A phenylalanine on a strand of the target, a glutaredoxin domain-containing protein from unclassified Candidatus Peregrinibacteria, offered a binder both a backbone to pair with and an aromatic ring to pack against.

Target sequence: MHTCLTMPTFDLYCFPHCVDCEMLKEELRRRKIPFSNHDVSSSAAELTSMKVLTEGIVHFPVLVVDKDTEHIRVAAGLEDAKWLL

Starting minibinder, 92 residues: QSYRSRSFMVEFKSKSGKPLYFFISVSRTDGNLIVAVKITDENGNTRFEKVVEDEKEIAEFLKDLVEEMKDEISEEILEELVKIIERLVKLV

Here is the predicted structure of the unmutated complex.
């Protein structure tokens, strides 16, 4: 399938007072990239959604591109996440 | 202009064998430190949460963590969490 006509989706997994998470949100806003924010420290469902995509120690922010598709891409940590933009 | 940061979560077991999640963000921007720690259970309930922005308050912060969590977290794991926080503060 050729997917050049579809817009990527961005799902960001964070917790409160994560400074790297706020830095990534600011970069996404500056680039005018729409994203969904998920607080994994206040919701069991959000934590579980993130954990199925990660292993071991989880570095924040976690950025997921094209969630729920076969072209999913996952980056953990600010620098790796910036690479996906 | 300098920025150094570490932000991550680890899962560990409480004294009762239930999972707990340790969230930590430690950053330094132009010399200004921020330490944020949150511990939650598997249902998203907060068991500990504190933010410190003054390096002189770190010792009291660590004391509070130990005193507040000693009934739920083993002494061995609390010592490891304290060491993690101390090392990150020196690293950033």
């Amino acid at each position: 399938m050729h997917t050049c006509l579809t817009m990527p989706t961005f799902d960001l997994y964070c917790f409160p007072h994560c400074v790297d998470c706020e830095m990534l949100k600011e970069e996404l806003r500056r680039r005018k990239i729409p994203f969904s924010n998920h607080d994994v420290s206040s919701s069991a469902a959000e934590l579980t959604s993130m954990k199925v995509l990660t292993e071991g120690i989880v570095h924040f922010p976690v950025l997921v591109v094209d969630k729920d598709t076969e072209h999913i891409r996952v980056a953990a940590g600010l620098e790796d996440a910036k690479w996906l933009l | 202009q300098s920025y150094r940061s570490r932000s991550f979560m680890v899962e560990f077991k409480s004294k009762s064998g239930k999972p707990l999640y340790f969230f930590i963000s430690v950053s330094r921007t132009d010399g200004n430190l921020i330490v944020a720690v949150k511990i939650t259970d598997e249902n998203g309930n907060t068991r500990f949460e504190k933010v410190v922005e003054d390096e002189k308050e770190i010792a009291e912060f660590l004391k509070d963590l130990v005193e507040e969590m000693k009934d739920e977290i083993s002494e061995e794991i609390l010592e490891e969490l304290v060491k993690i926080i101390e090392r990150l503060v020196k690293l950033v």

All structures and outcomes here were computed rather than measured, and real binding may differ. Each candidate was compared with the template, the best design up to that point. Substitutions always refer to the binder.

## Candidate 1

With Y21A, A36N and K38Y, predicted engagement was greatly impaired. Binder Tyr21 had lain against target Leu47 and Lys51, hydrogen bonding to the lysine, whereas alanine hardly reached Leu47. New contacts from Asn36 and Tyr38 to target Pro16 apparently could not compensate.

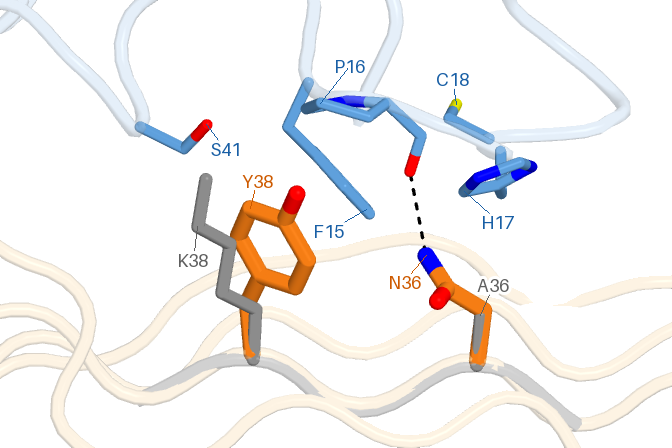
K38Y and A36N near target Pro16, His17 and Ser41, with old side chains gray, new ones orange and target residues blue. Throughout, dashed lines are the polar contacts of just the one model drawn; a bond that most other predictions lack is treated as absent in the text.

## Candidate 2

M9I was evaluated alone and hurt predicted binding. Isoleucine kept the backbone hydrogen bond to target Val58 and the packing on Val58 and Phe60, but lost Leu47 and Met50. The shorter, branched side chain probably lacked methionine's reach to the target helix.

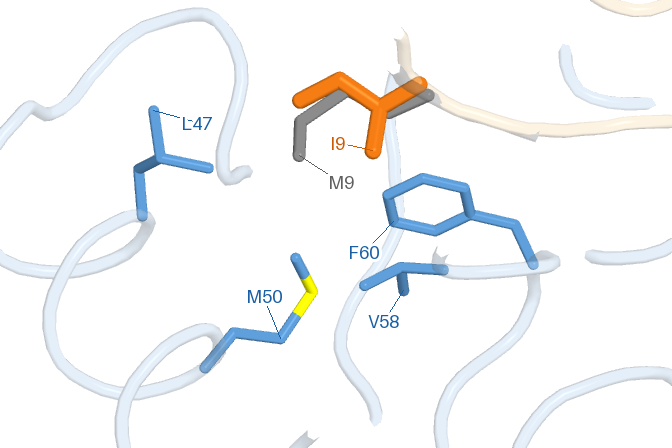
M9I among target Leu47, Met50, Val58 and Phe60.

## Candidate 3

With M9Y, A36S and N43Y present, the modelled hold loosened. Tyr9 reached all of methionine's partners but lost the backbone bond to target Val58, while binder Phe8 left target Ile57 and His59. The bulky ring may have disturbed strand pairing; contacts at the other substituted positions were unchanged.

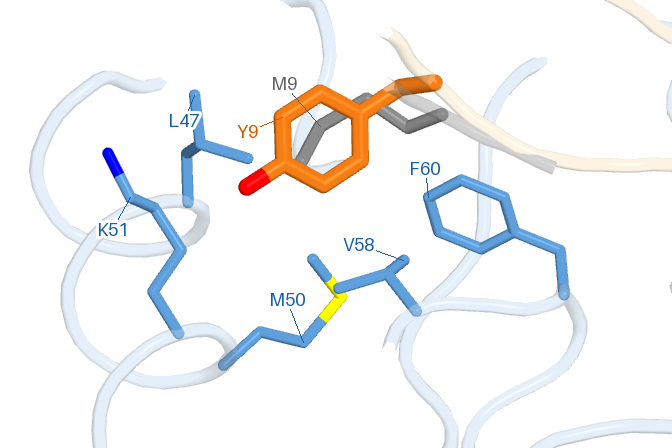
M9Y among target Leu47, Met50, Lys51 and Val58.

## Candidate 4

Once the binder acquired I34L, K38L and G44S, the complex was predicted to be more stable. Where glycine had only grazed the target, Ser44 packed against Ser42 and Ser43 and hydrogen bonded to the backbone of Ser43 and Ala44, a natural role for a small polar residue.

Leu34 met target Val19, and Leu38 traded lysine's bonds with target Ser41 for packing on Pro16. Any of these could have helped, and all three substitutions entered the template.

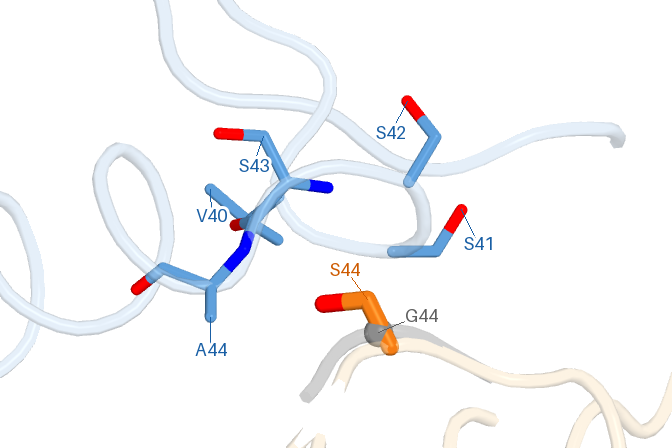
G44S beside target Ser42, Ser43 and Ala44.

## Candidate 5

The takeaway for L34F, L38A and E49D was that predicted binding deteriorated. Phe34 added contact with target His17, but Ala38 no longer reached target Pro16, and Asp49 lost glutamate's hydrogen bond to His17. Shortening two side chains may have cost more than the ring supplied.

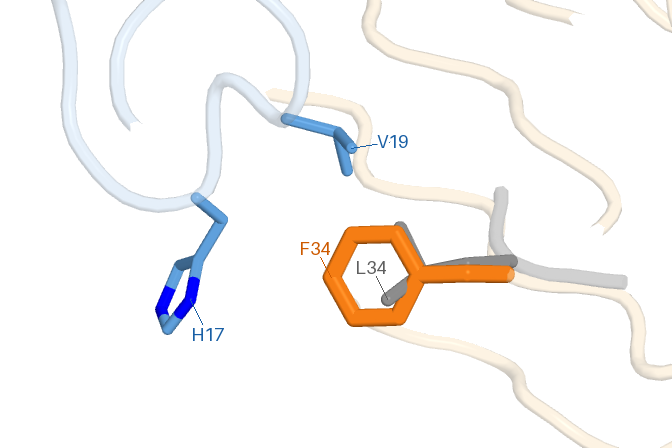
L34F beside target His17 and Val19.

## Candidate 6

When the binder took on Y21I, S27L and S44I, expected engagement fell sharply. Ile21 kept target Leu47 but lost Lys51, and Ile44 exchanged hydrogen bonds to the target backbone for packing. Leu27 still met target Val19. Nonpolar contact seemed a poor replacement for the lost hydrogen bonds.

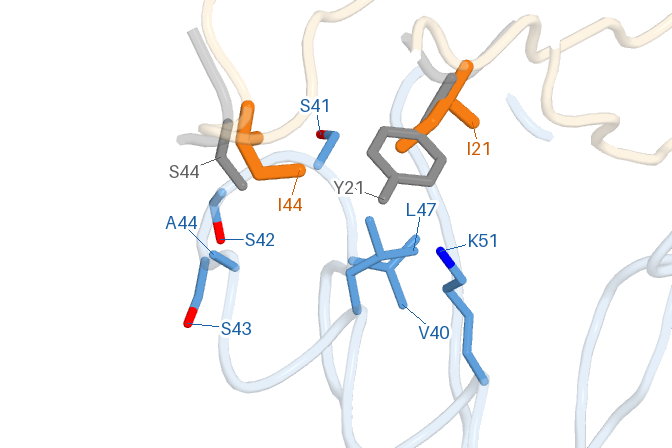
S44I and Y21I near target Ser43, Ala44, Leu47 and Lys51.

## Candidate 7

Evaluated together, S5R, S44Y and V51L badly hurt computed binding. Arg5 formed salt bridges with target Asp20 and Glu79, but binder Tyr3 lost its bond to Asp20. Tyr44 gave up serine's bonds to the target backbone, while Leu51 stayed on target His17. The new charge pairs apparently did not offset these losses.

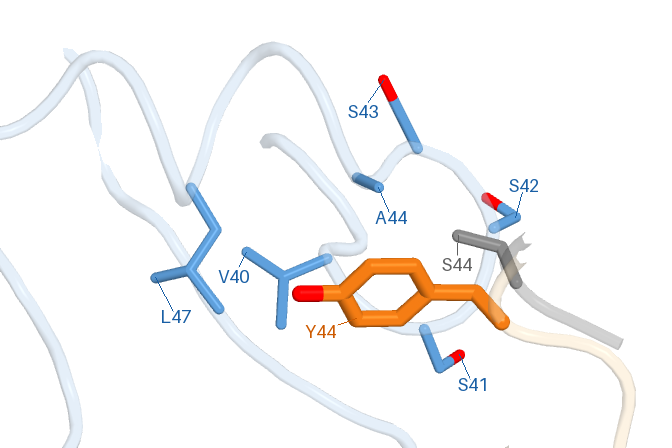
S44Y near target Ser41, Ala44 and Leu47.

## Candidate 8

With E11R, A36E and L38F in place, the predicted hold loosened greatly. No reliable pose emerged, so the new contacts were unknown. Binder Glu11 had formed a salt bridge with target Lys51, and reversing its charge was one plausible cause.

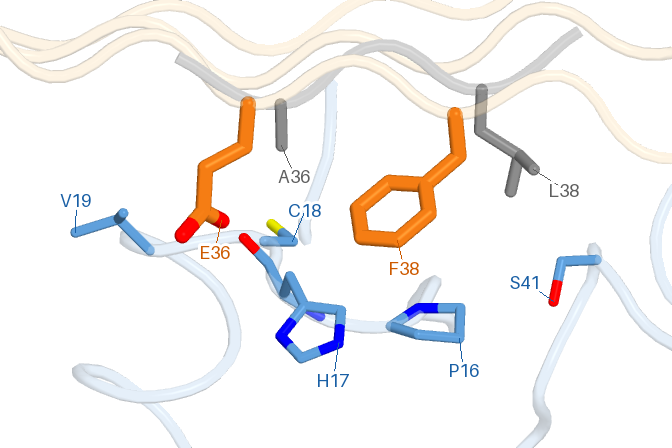
L38F and A36E near target Pro16, His17 and Ser41.

## Candidate 9

After S7A, the modelled complex was more stable, and this substitution joined the template. Both residues made the same backbone hydrogen bond with target Phe60, so the contacts did not explain the gain. Alanine may have spared the cost of burying an unpaired hydroxyl.

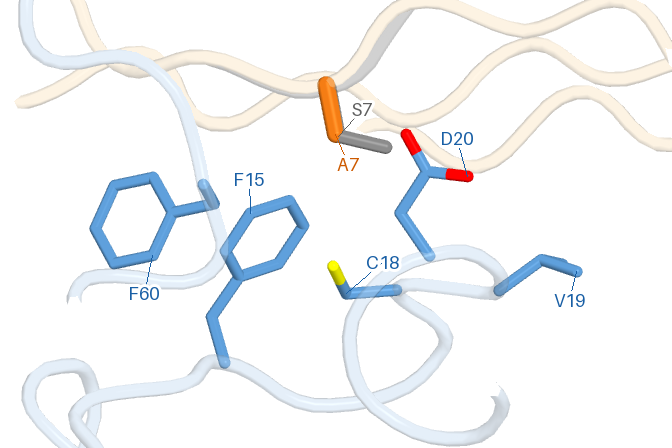
S7A near target Phe15, Asp20 and Phe60.

## Candidate 10

For S27F, T40Y and S44V, the upshot was poorer predicted binding. Phe27 added target Met23 and Tyr40 settled against target Ser41, but Val44 lacked serine's hydrogen bonds. Binder Tyr3 also lost target Val19 and Asp20. Added packing again coincided with the loss of established contacts.

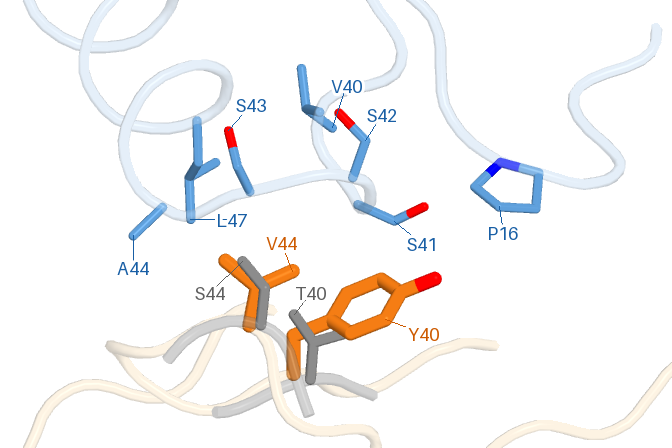
S44V and T40Y near target Ser41, Ser43 and Ala44.

## Candidate 11

When the binder took on F8L, V10I and S25Y, predicted engagement was roughly preserved, and the template stayed unchanged. Leu8 and Ile10 kept their predecessors' partners. Tyr25 spread across target Phe15, His17, Cys18 and Val19 but gave up serine's bonds to the target backbone, possibly an even trade.

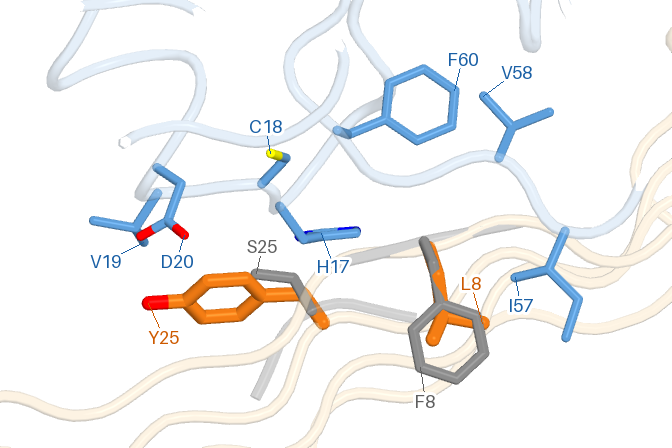
S25Y and F8L near target His17, Cys18, Val19 and Ile57.

## Candidate 12

On evaluation, S5D, M9L and E11N severely hurt modelled binding. Leu9, like isoleucine earlier, missed target Leu47, and neutral Asn11 could not keep the salt bridge to target Lys51. Position 5 switched its hydrogen bond from target Asp20 to His59, perhaps because the two aspartates repelled each other.

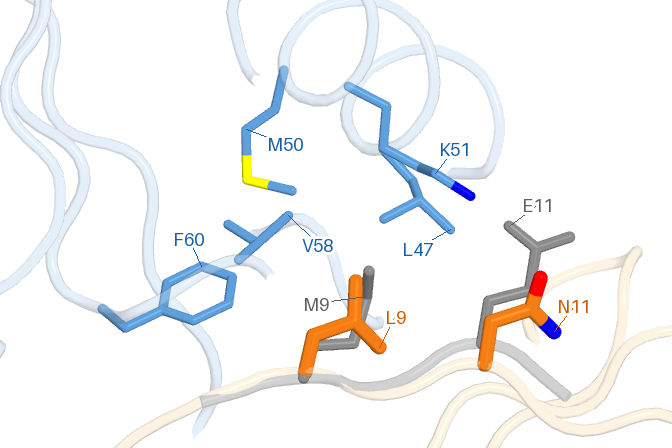
M9L and E11N near target Leu47, Lys51 and Val58.

## Candidate 13

Given A7L, M9Y and L38V, the expected hold became far looser. Tyr9 again lacked the backbone bond to target Val58, and binder Phe8 and Val10 came away from target Ile57. Leu7 gained packing, while Val38 only brushed target Pro16. Larger side chains may have pried the paired strands apart.

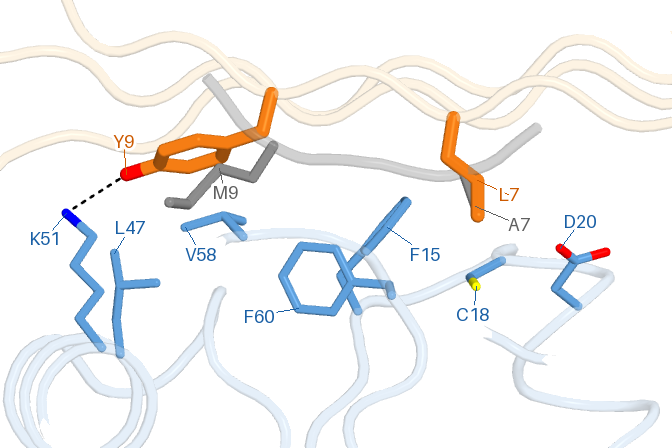
M9Y and A7L near target Phe15, Lys51, Val58 and Phe60.

## Candidate 14

With F8L, S25N and F61L acquired, the computed complex was more stable, and all three passed into the template. Asn25 covered target Phe15, His17, Cys18 and Val19, as tyrosine had, yet retained the hydrogen bond to Val19's backbone. That combination may have helped, although binder Leu34, Leu38 and Glu49 lost contacts.

Leu8 kept the same partners and Leu61 had no stable target contact, but neither could be excluded as a contributor.

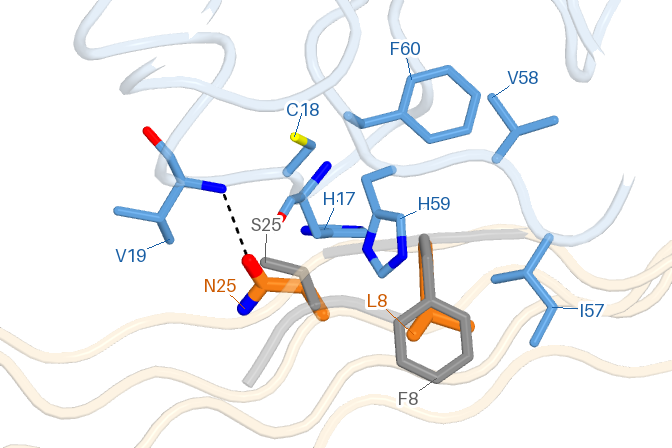
S25N and F8L near target His17, Val19, Ile57 and His59.

## Candidate 15

The verdict on L8F, E42S and S44D was that predicted binding declined. Asp44 kept the bond to target Ala44's backbone but lost the one to Ser43, perhaps because a carboxylate cannot donate a hydrogen bond. Binder Tyr21 also left target Lys51. Contacts at binder positions 8 and 42 were unchanged.

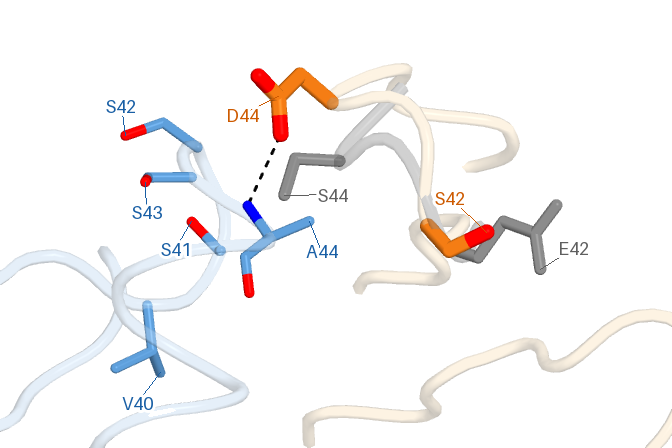
S44D and E42S beside target Ser42, Ser43 and Ala44.

## Candidate 16

With F23H, L34M and E49N, expected engagement was severely impaired, and the binder could not be placed confidently. Binder Phe23 had rested among target Phe15, Val40, Ser41 and Phe60, whereas the other two positions scarcely touched the target. A polar histidine in that largely hydrophobic patch was the likeliest cause.

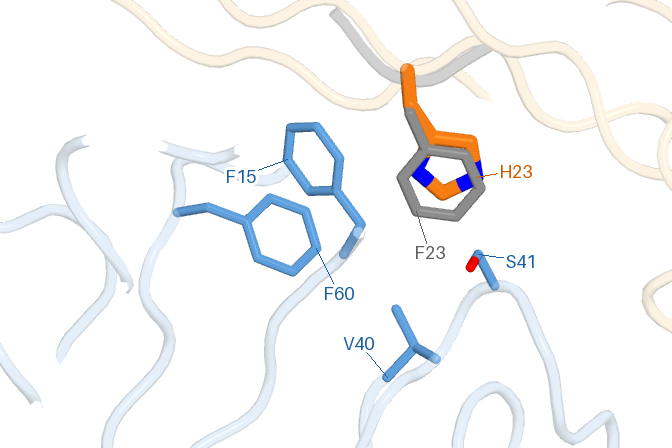
F23H, laid onto the template's pose, among target Phe15, Val40 and Phe60.

## Candidate 17

Assessed together, S5I, M9Q and E42A greatly hurt predicted binding and left the pose uncertain. Of the replaced residues, only Met9 had made substantial contact. Glutamine has similar length, but its polar amide probably suited target Leu47, Met50, Val58 and Phe60 poorly.

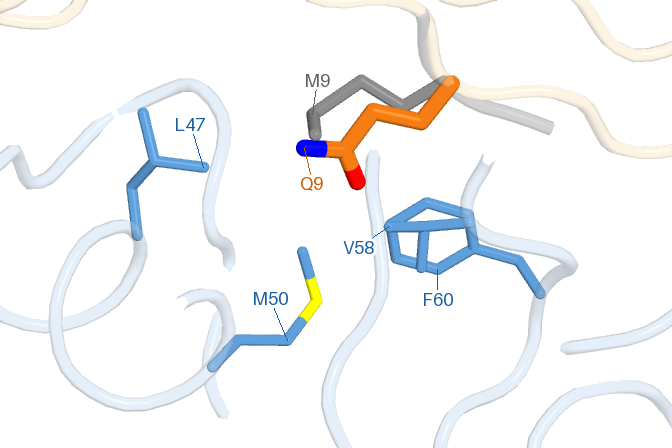
M9Q, laid onto the template's pose, among target Leu47, Met50, Val58 and Phe60.

## Candidate 18

With A7R, E11P and F23Q present, the modelled hold loosened drastically, with no trustworthy pose to inspect. Each was suspect: arginine brought bulk and charge beside target Phe15, proline removed the partner of target Lys51 and could distort the strand, and glutamine replaced a well-packed ring.

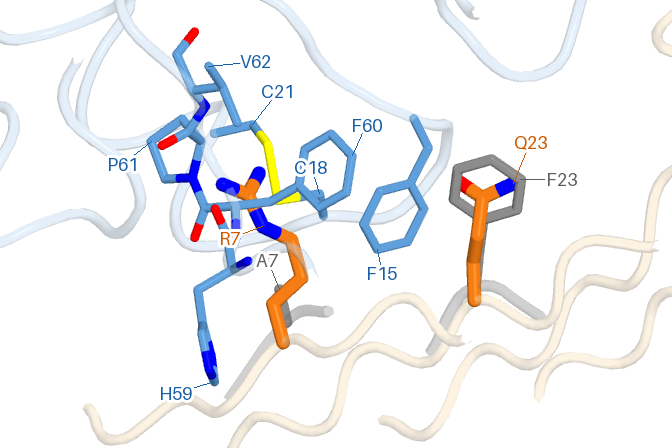
A7R and F23Q, laid onto the template's pose, near target Phe15, Cys18 and Phe60.

## Candidate 19

After R47K, the complex was predicted to be about as stable as before. Neither residue made lasting contact with the target, and the positive charge was conserved. The substitution was not kept.

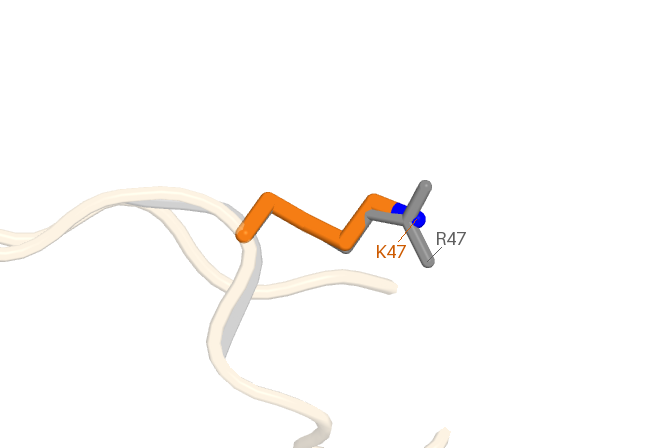
R47K, with no target residue close enough to draw.

## What the predictions favored

Candidate 14 was the best design overall, with far better predicted binding than the start. It carried S7A, F8L, S25N, I34L, K38L, G44S and F61L.

Final sequence: QSYRSRALMVEFKSKSGKPLYFFINVSRTDGNLLVAVLITDENSNTRFEKVVEDEKEIAELLKDLVEEMKDEISEEILEELVKIIERLVKLV

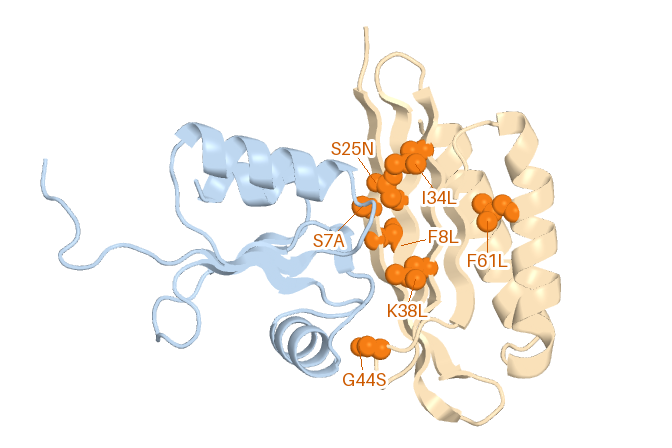
The final complex, with the target pale blue, the binder pale orange and side chains that differ from the start as orange spheres.

The predictions favored a binder strand paired through positions 7 and 9 with the backbone of target Phe60 and Val58. Position 7 did best with a small alanine, and position 9 with a long, flexible, nonpolar methionine that also reached the target helix. Single substitutions supported both preferences.

The remaining preferences were inferred from grouped changes. They favored binder Phe23 against target Phe15 and Phe60, nonpolar residues at 8 and 10 against target Ile57, and Glu11 and Tyr21 to engage target Lys51. Around this core, they favored hydrogen bonding from binder Tyr3 to target Asp20, and from compact polar residues, Asn25 and Ser44, to the target backbone.

Designs fared worse in prediction when they carried branched, aromatic or polar replacements for Met9, bulk at position 7, polar residues at 23, or hydrophobic residues or aspartate at 44, and when they gave up either partner of target Lys51. Extra packing seldom appeared to repay a lost hydrogen bond.